Interviewer: The target is a bacterial thioesterase-like protein.

Target sequence: MSAGIVAPFDAYGARVRPEWIDHNGHMNMGYYLVVFDLASDEFWRWIGLDDAHRRGRRVTTFCLEAHVTYHREVREGDPLRFRTRLLAHDVKRVHFFHEMLHAAQGYLAATNEVLSLHVSLETRRGAPMAPEILERLARIQAAHAGLPRPPQVGRTMGLGAAPTTR

Starting minibinder: GKNKFTVEFEELEPDDDDDDGGIYRFTFRFDYDDDDDDDDDDIIEVYEKFAIKILEKMLELLELRR

Computed backbone of the complex, before any changes:
Amino acid sequence: MSAGIVAPFDAYGARVRPEWIDHNGHMNMGYYLVVFDLASDEFWRWIGLDDAHRRGRRVTTFCLEAHVTYHREVREGDPLRFRTRLLAHDVKRVHFFHEMLHAAQGYLAATNEVLSLHVSLETRRGAPMAPEILERLARIQAAHAGLPRPPQVGRTMGLGAAPTTR
Amino acid sequence: GKNKFTVEFEELEPDDDDDDGGIYRFTFRFDYDDDDDDDDDDIIEVYEKFAIKILEKMLELLELRR
């Protein structure tokens, strides 16, 4: 029996750590990228591309393109929550979008639009994802299809004009 | 063919005197064209060079924000 699929994915949160802060008291822009990468790791795990899968199949994922938009600063100790949605996918690429929110005050701190490639460590090339991952992505895509298009998502990133297998 | 790397930082809305700063965007893109030829290239090796460019830009941003 299948369970409902959360839309968007919202299980990841963090607190702004002291080592992420510049001497102006705000989170360094470089650490936004680090924390977004942690959010991406949780999204991949939720999809089923966890450590065991990666080791067993000898695969990894590369971020080919990212557009990070910084809207509002955060400070030491601030609680952060993340929302992640699947925008599109094909047999070897995944296009997804993160929101970083101040969890207590509710404001949008930053976004990250990501295009990633599935890579075989054996062939050292882009490679199709396993059938169980593709089936899961299709279900997530259907569940996320009704979410509003974020205004930060541009027209230049994506899978191109070619039809998908979906 | 040759892969292209883009790393950019831009101001989308200007900072003004009494708010929380402007709106900024950091963009990186690896233009990998797997339709261009019968490419035997090791994408992991090429991606490592791209990652270095990302890190270099991040360091530049750290110095600008001082």

Designer: Every structure and effect here is predicted, and none comes from a binding measurement.

Interviewer: On the binder's second strand, Arg29 forms a salt bridge with target Glu65, while its loop residue Asp41 grazes target Arg124 and Arg125. Would you expect arginine 29 to histidine, with aspartate 41 to tyrosine, to help engagement?

Designer: No, it should hinder it. His29 hydrogen-bonds to Glu65, and Tyr41's backbone to Arg125. Losing the charge pair may be the cost, but either change could be responsible. The starting design remains our template.

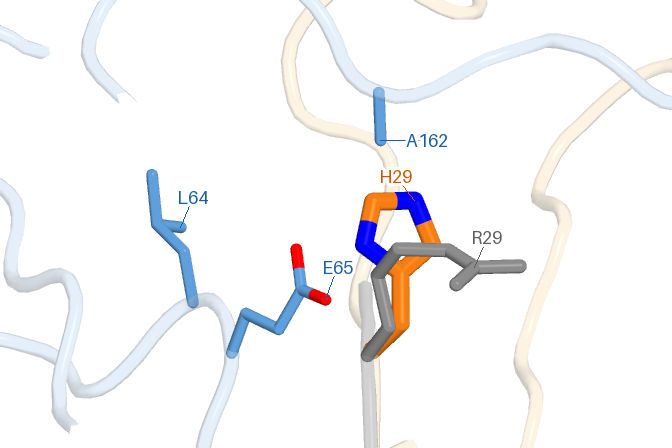
Arginine 29 to histidine near target Leu64 and Glu65, with the old side chain gray, the new one orange and target residues blue. In every panel, a dashed line is a polar contact in that particular model; the text follows the consensus of the predictions, so the two can differ.

Interviewer: Binder Phe30 lies against target Leu64 and pairs with its backbone. What's the verdict on phenylalanine 30 to leucine?

Designer: Favorable: stronger predicted binding, so this becomes the template. Leu30 keeps both interactions, and binder Tyr47 and Phe50 now reach Leu64, though binder Ile44 loses target Val119. The smaller side chain may let the helix settle closer.

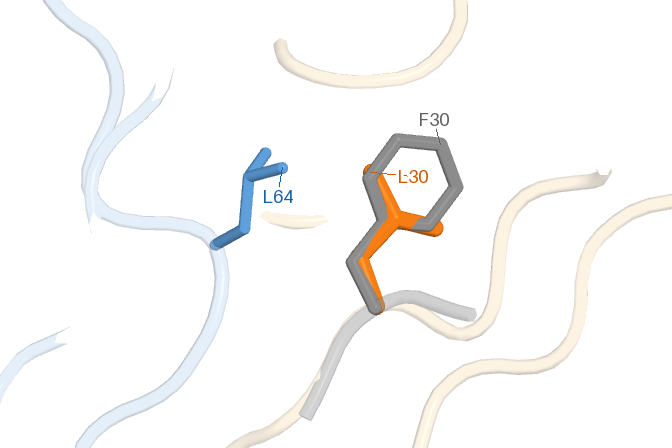
Phenylalanine 30 to leucine beside target Leu64.

Interviewer: In the binder's helix, Glu45 brushes target Arg124, and Arg65 touches target Asn28 and salt-bridges to target Asp22. Do glutamate 45 to lysine and arginine 65 to asparagine strengthen or weaken the complex?

Designer: Neither, in the prediction, so the template stays. Lys45 remains peripheral, and Asn65 touches Asp22 without the salt bridge, which seems dispensable.

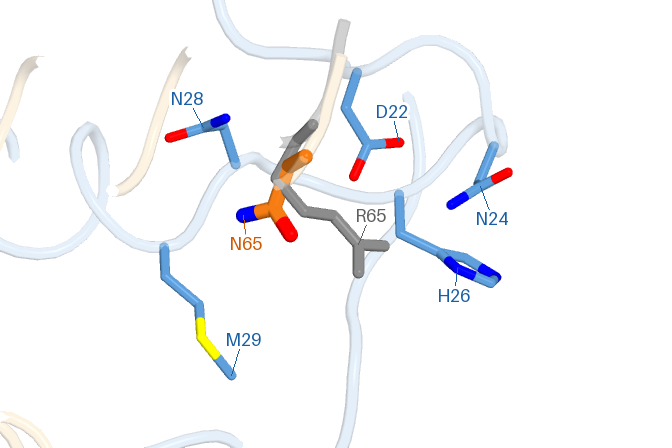
Arginine 65 to asparagine near target Asp22 and Asn28.

Interviewer: Binder Gly21, in a loop, has no lasting target contact. Is binding better after glycine 21 to methionine?

Designer: Not better; it is predicted to be unchanged, and we keep glycine. Met21 lies along target Tyr70, His71, Arg72 and Glu73, but added contact alone brings no evident gain.

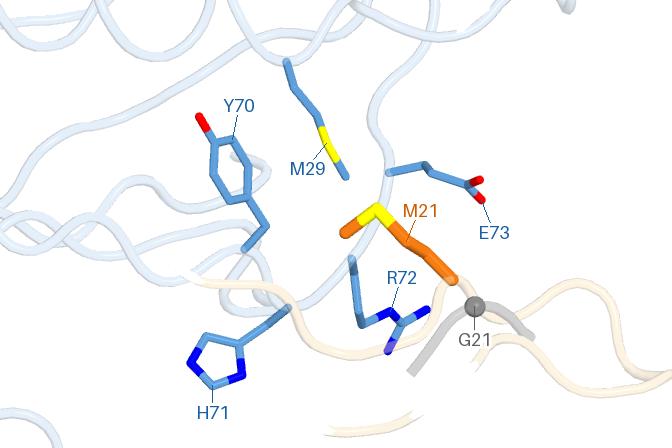
Glycine 21 to methionine beside target Tyr70 through Glu73.

Interviewer: On the binder's strands, Phe9 touches target Met29, and Phe26 sits against target Leu33 and Tyr70. In its loop, Asp19 is free and Gly22 skims target Tyr70 and His71. Consider phenylalanine 9 to tyrosine, aspartate 19 to serine, glycine 22 to tyrosine and phenylalanine 26 to asparagine. Do they raise, lower or preserve binding?

Designer: They lower predicted binding sharply. Asn26 keeps the backbone bond to target Val68 and hydrogen-bonds to Tyr70, but loses the ring's packing. The other three contact much as before. I suspect the polar residue on a hydrophobic patch, though it isn't tested alone.

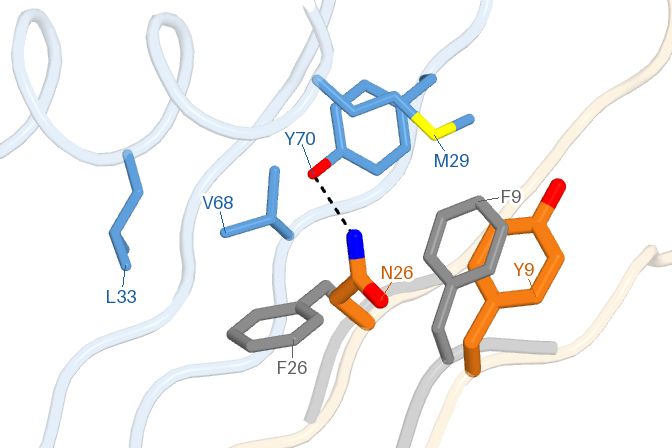
Phenylalanine 26 to asparagine and phenylalanine 9 to tyrosine, with target Met29, Leu33, Val68 and Tyr70.

Interviewer: Binder Phe28 rests on target Cys63 and Ala66. Does phenylalanine 28 to tyrosine make a weaker or stronger partner?

Designer: Neither, the prediction suggests, so Phe28 stays. Tyrosine keeps those contacts and the backbone bond to Ala66, apparently with room for its hydroxyl.

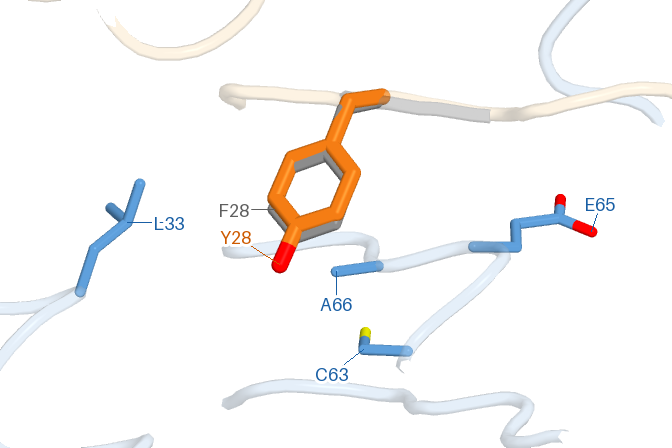
Phenylalanine 28 to tyrosine beside target Cys63 and Ala66.

Interviewer: Binder Asp41 makes a backbone hydrogen bond to target Arg125, and binder Ile44, in the helix, touches target Phe62, Leu121 and Arg124. Would you expect aspartate 41 to phenylalanine, with isoleucine 44 to valine, to help?

Designer: Yes, it should help, and both enter the template. Phe41 lies against Arg125, which also gains a salt bridge from binder Asp34. Val44 keeps Phe62 and Arg124 but loses Leu121, and binder Tyr47 and Phe50 leave target Leu64. An aromatic ring suits arginine's flat end, but I can't separate the two changes.

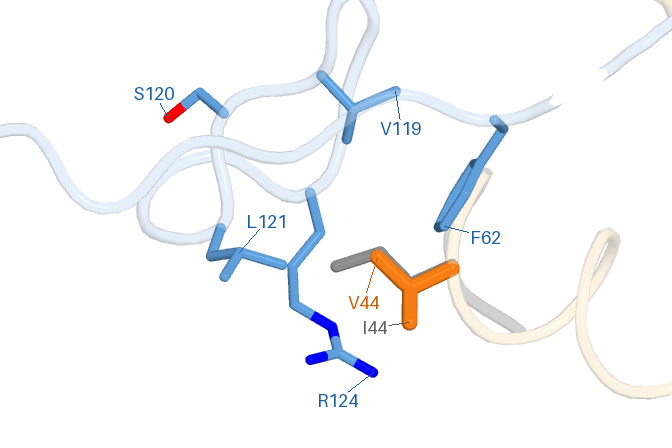
Isoleucine 44 to valine near target Phe62, Leu121 and Arg124.

Interviewer: Binder Tyr32, on the second strand, touches target Leu64, and binder Ile43, in the helix, meets target Phe62, Val119 and Arg125. What's the verdict on tyrosine 32 to phenylalanine with isoleucine 43 to leucine?

Designer: Indifferent: no real predicted change, so neither is kept. Phe32 holds Leu64. Leu43 loses Val119 but retains the rest, including a backbone bond to target Arg124.

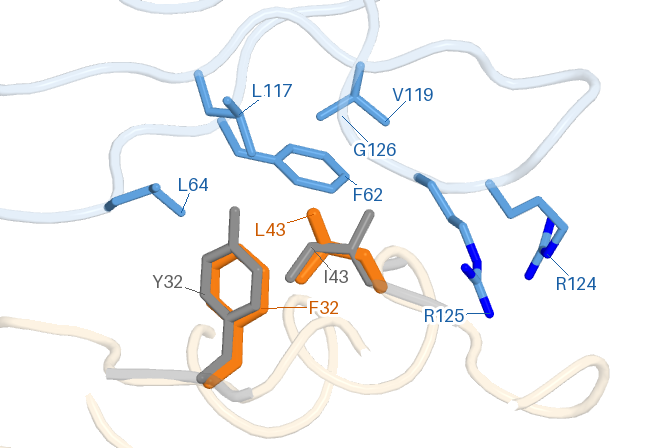
Isoleucine 43 to leucine and tyrosine 32 to phenylalanine, with target Phe62, Leu64, Val119 and Arg125.

Interviewer: Binder Asp20, in a loop, only grazes target Glu73. Does aspartate 20 to lysine strengthen or weaken the complex?

Designer: It is predicted to do neither, and the template stands. Despite their opposite charges, Lys20 forms no stable pair with Glu73.

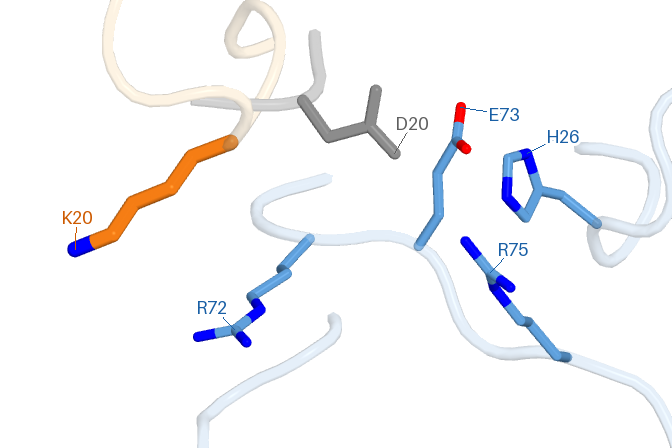
Aspartate 20 to lysine near target Arg72 and Glu73.

Interviewer: Binder Phe26 covers target Leu33 and Tyr70, while binder Tyr47 touches target Phe62 and Cys63 and hydrogen-bonds to the latter's backbone. Is binding better after phenylalanine 26 to valine with tyrosine 47 to lysine?

Designer: No, it is predicted to be much worse. No reliable bound arrangement emerges, so I can't describe new contacts. Removing two rings probably strips away central packing, though their shares are unknown.

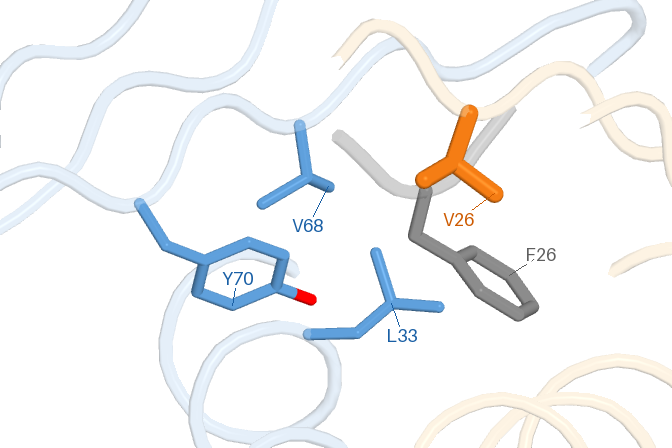
Phenylalanine 26 to valine, with target Leu33, Val68 and Tyr70.

Interviewer: Consider tyrosine 32 to phenylalanine alone, where the binder touches target Leu64. Does it raise, lower or preserve binding?

Designer: It preserves computed binding, and Tyr32 stays. Phe32 touches Leu64 and also target Leu117, so the hydroxyl seems unimportant.

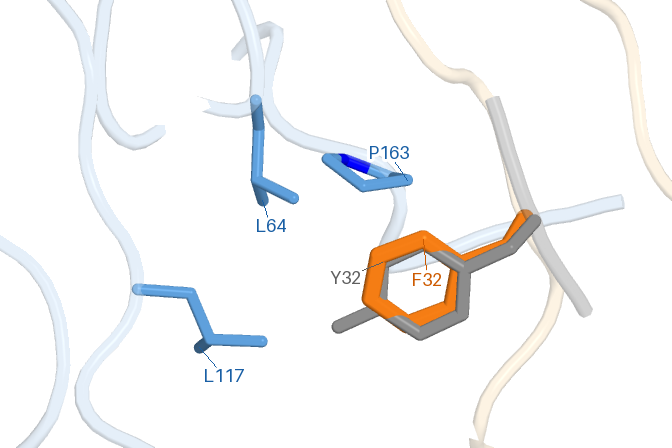
Tyrosine 32 to phenylalanine beside target Leu64 and Leu117.

Interviewer: Binder Asn3 and Gly21 have no lasting target contacts, binder Thr27 touches target His67, and binder Leu62 touches target Asn28. Do asparagine 3 to tyrosine, glycine 21 to methionine, threonine 27 to serine and leucine 62 to histidine make a weaker or stronger partner?

Designer: Stronger, by prediction, and all four join the template. Ser27 hydrogen-bonds to His67 and His62 to Asn28. Met21 again spans target Tyr70 to Glu73, while Tyr3 stays clear of the target. Binder Met58 and Arg65 also reach target Met29. Matching polar partners may help, especially as Met21 alone made no difference earlier, but no single change can claim the gain.

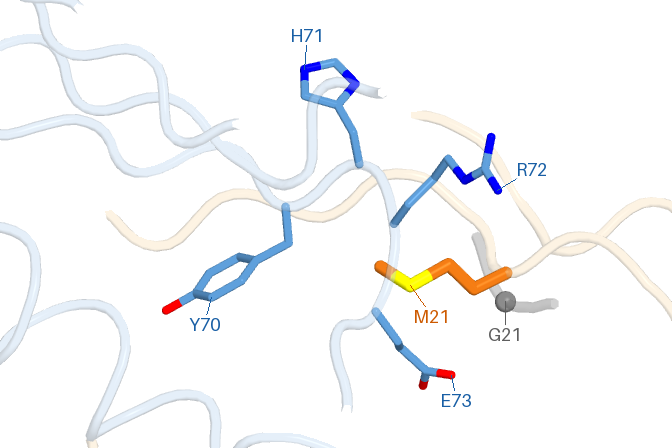
Glycine 21 to methionine along target Tyr70, His71, Arg72 and Glu73.

Interviewer: Binder Arg25 hydrogen-bonds to target Thr69 and Gln152. Binder Phe28 rests on target Cys63 and Ala66, Phe41 on target Arg125, and Ile43 on target Phe62, Val119 and Arg125. Would you expect arginine 25 to phenylalanine, phenylalanine 28 to asparagine, phenylalanine 41 to tryptophan and isoleucine 43 to alanine to help?

Designer: No, they should hinder engagement severely. Phe25 trades its hydrogen bonds for contact with target His67, Arg155 and Met157. Asn28 adds a bond to Ala66 but loses Cys63, Trp41 stays on Arg125, and Ala43 keeps only its backbone bond. Lost hydrophobic bulk at 28 and 43 is one plausible cause.

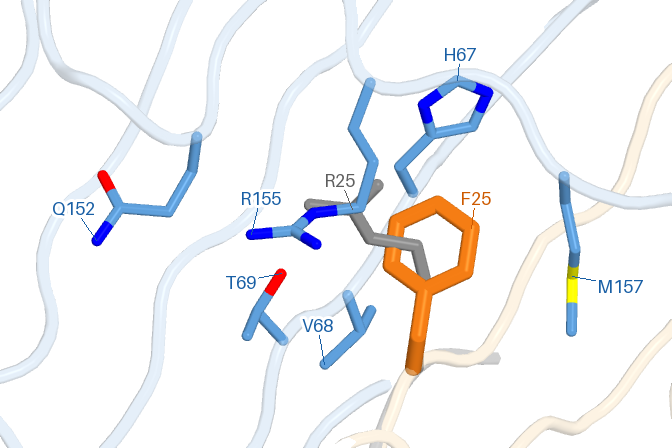
Arginine 25 to phenylalanine among target His67, Thr69, Gln152, Arg155 and Met157.

Interviewer: Binder Tyr32 now touches target Leu117, and Ile43 keeps its partners. What's the verdict on tyrosine 32 to phenylalanine with isoleucine 43 to leucine in this template?

Designer: Indifferent again in the prediction, so neither is adopted. Phe32 adds target Leu64 while Leu43 loses target Val119, and both remain hydrophobic.

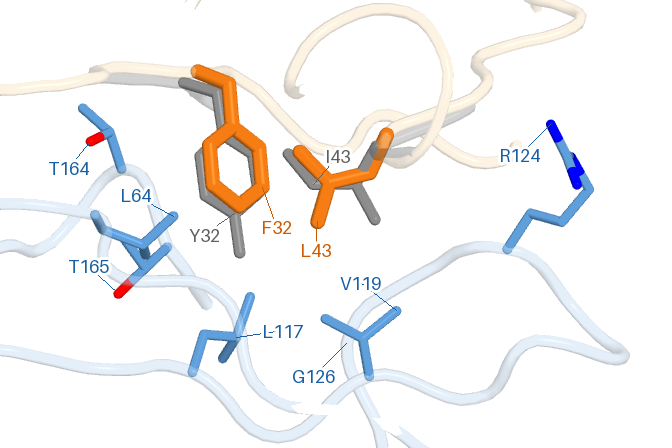
Isoleucine 43 to leucine and tyrosine 32 to phenylalanine near target Leu64, Leu117 and Val119.

Interviewer: Does isoleucine 43 to leucine alone, against target Phe62, Val119 and Arg125, strengthen or weaken the complex?

Designer: Neither, as modelled, and Ile43 stays. Leucine loses Val119, and binder Tyr32 leaves target Leu117, but similar bulk against Phe62 appears sufficient.

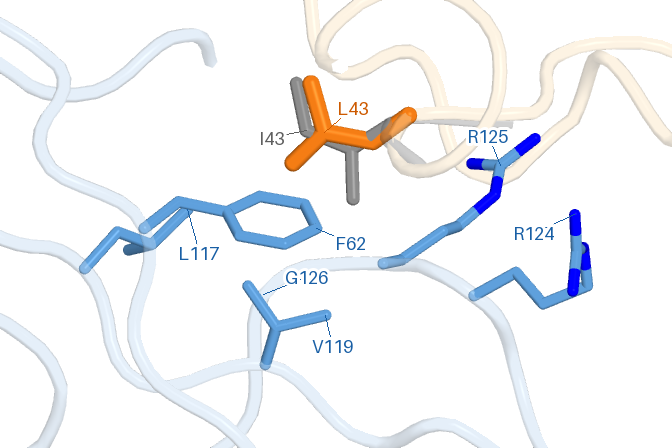
Isoleucine 43 to leucine beside target Phe62, Val119 and Arg125.

Interviewer: Binder Arg25 bonds to target Thr69 and Gln152, Phe26 covers target Leu33 and Tyr70, Phe28 meets target Cys63 and Ala66, and Arg65 touches target Met29. Is binding better after arginine 25 to asparagine, phenylalanine 26 to tyrosine, phenylalanine 28 to leucine and arginine 65 to lysine?

Designer: No, predicted binding is far worse. Asn25 keeps Thr69 but loses Gln152, Tyr26 retains its contacts, Leu28 swaps Cys63 for Leu33, and Lys65 hardly reaches the target. Binder Met21 loses most of its contacts too. The strand may sit differently, but the contacts don't single out a cause.

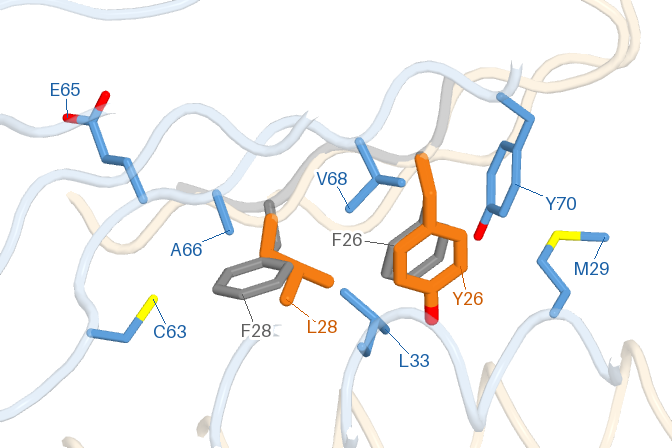
Phenylalanine 26 to tyrosine and phenylalanine 28 to leucine, with target Leu33, Cys63, Ala66 and Tyr70.

Interviewer: Consider arginine 65 to methionine, where the binder's helix touches target Met29. Does it raise, lower or preserve binding?

Designer: It should preserve it, so the template holds. Met65 makes the same contact, suggesting the charge is unnecessary.

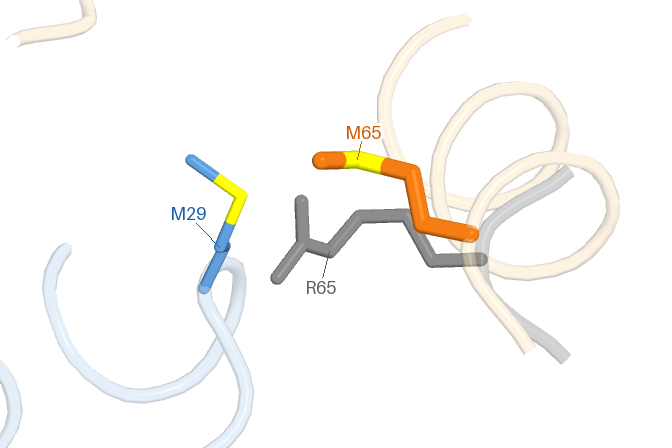
Arginine 65 to methionine beside target Met29.

Interviewer: Binder Tyr32 touches target Leu117, and binder Asp37 lies in a loop without a steady partner. Do tyrosine 32 to phenylalanine and aspartate 37 to proline make a weaker or stronger partner?

Designer: Apparently neither, in the prediction, and neither is kept. Phe32 again adds target Leu64, Pro37 stays free, and binder Asp38 loses a backbone bond to target Arg125. This loop seems forgiving.

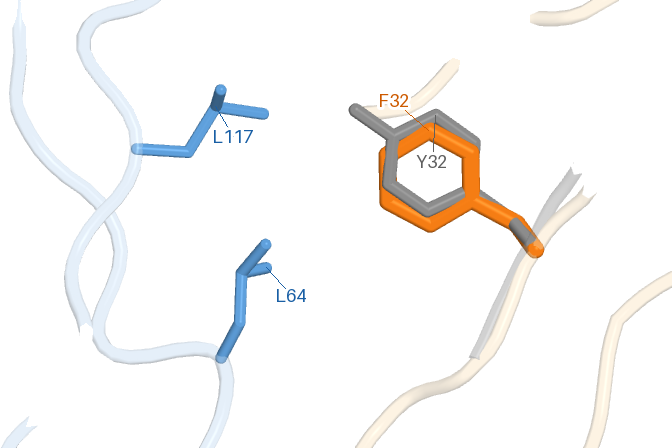
Tyrosine 32 to phenylalanine near target Leu64 and Leu117.

Interviewer: Binder Met21 spans target Tyr70 to Glu73, and binder Ile43 meets target Phe62, Val119 and Arg125. Would you expect methionine 21 to phenylalanine, with isoleucine 43 to leucine, to help?

Designer: No, predicted engagement seems unaffected, and the template stays. Phe21 touches only target Arg72, and Leu43 again loses Val119. Met21's broad contact appears optional.

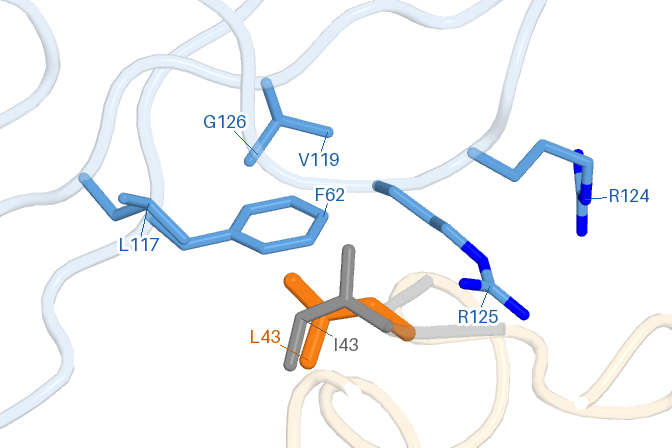
Isoleucine 43 to leucine near target Phe62, Val119 and Arg125.

Interviewer: Which design comes out best?

Designer: The current template, predicted to bind far better than the start. It carries Tyr3, Met21, Ser27, Leu30, Phe41, Val44 and His62.

Final sequence: GKYKFTVEFEELEPDDDDDDMGIYRFSFRLDYDDDDDDDDFDIVEVYEKFAIKILEKMLELHELRR

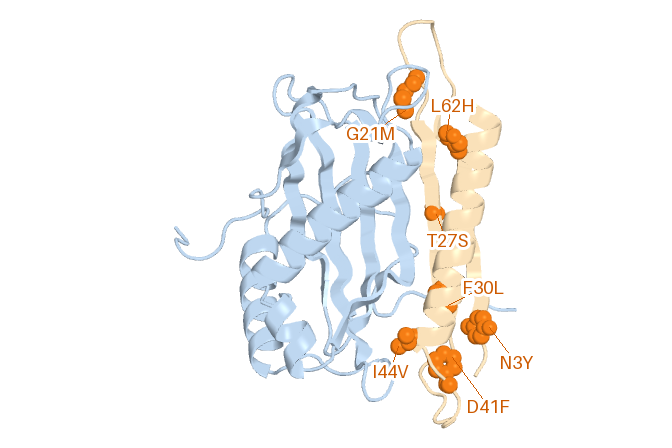
The final complex, with the target pale blue, the binder pale orange and side chains that differ from the start as orange spheres.

Interviewer: What does this target want from a binder?

Designer: The predictions favor a strand that pairs with the target's own, binder positions 24, 26, 28 and 30 making backbone bonds to target Tyr70, Val68, Ala66 and Leu64. On that strand they favor phenylalanine at 26, phenylalanine or tyrosine at 28, and leucine over phenylalanine at 30, the one gain traced to a single change.

In the binder's helix, the favored design covers target Phe62 with isoleucine or leucine at 43, Val44 and Tyr47, and sets Phe41 just ahead of them against target Arg125. Polar side chains meet polar partners: binder Arg25 with target Thr69, Ser27 with target His67, and His62 with target Asn28. Binder positions 20, 21, 32 and 65 tolerate some variation.

The predictions argue against small or polar replacements at binder positions 26, 28, 43 and 47, and for caution in replacing Arg25 or Arg29, although those losses all come from combined changes.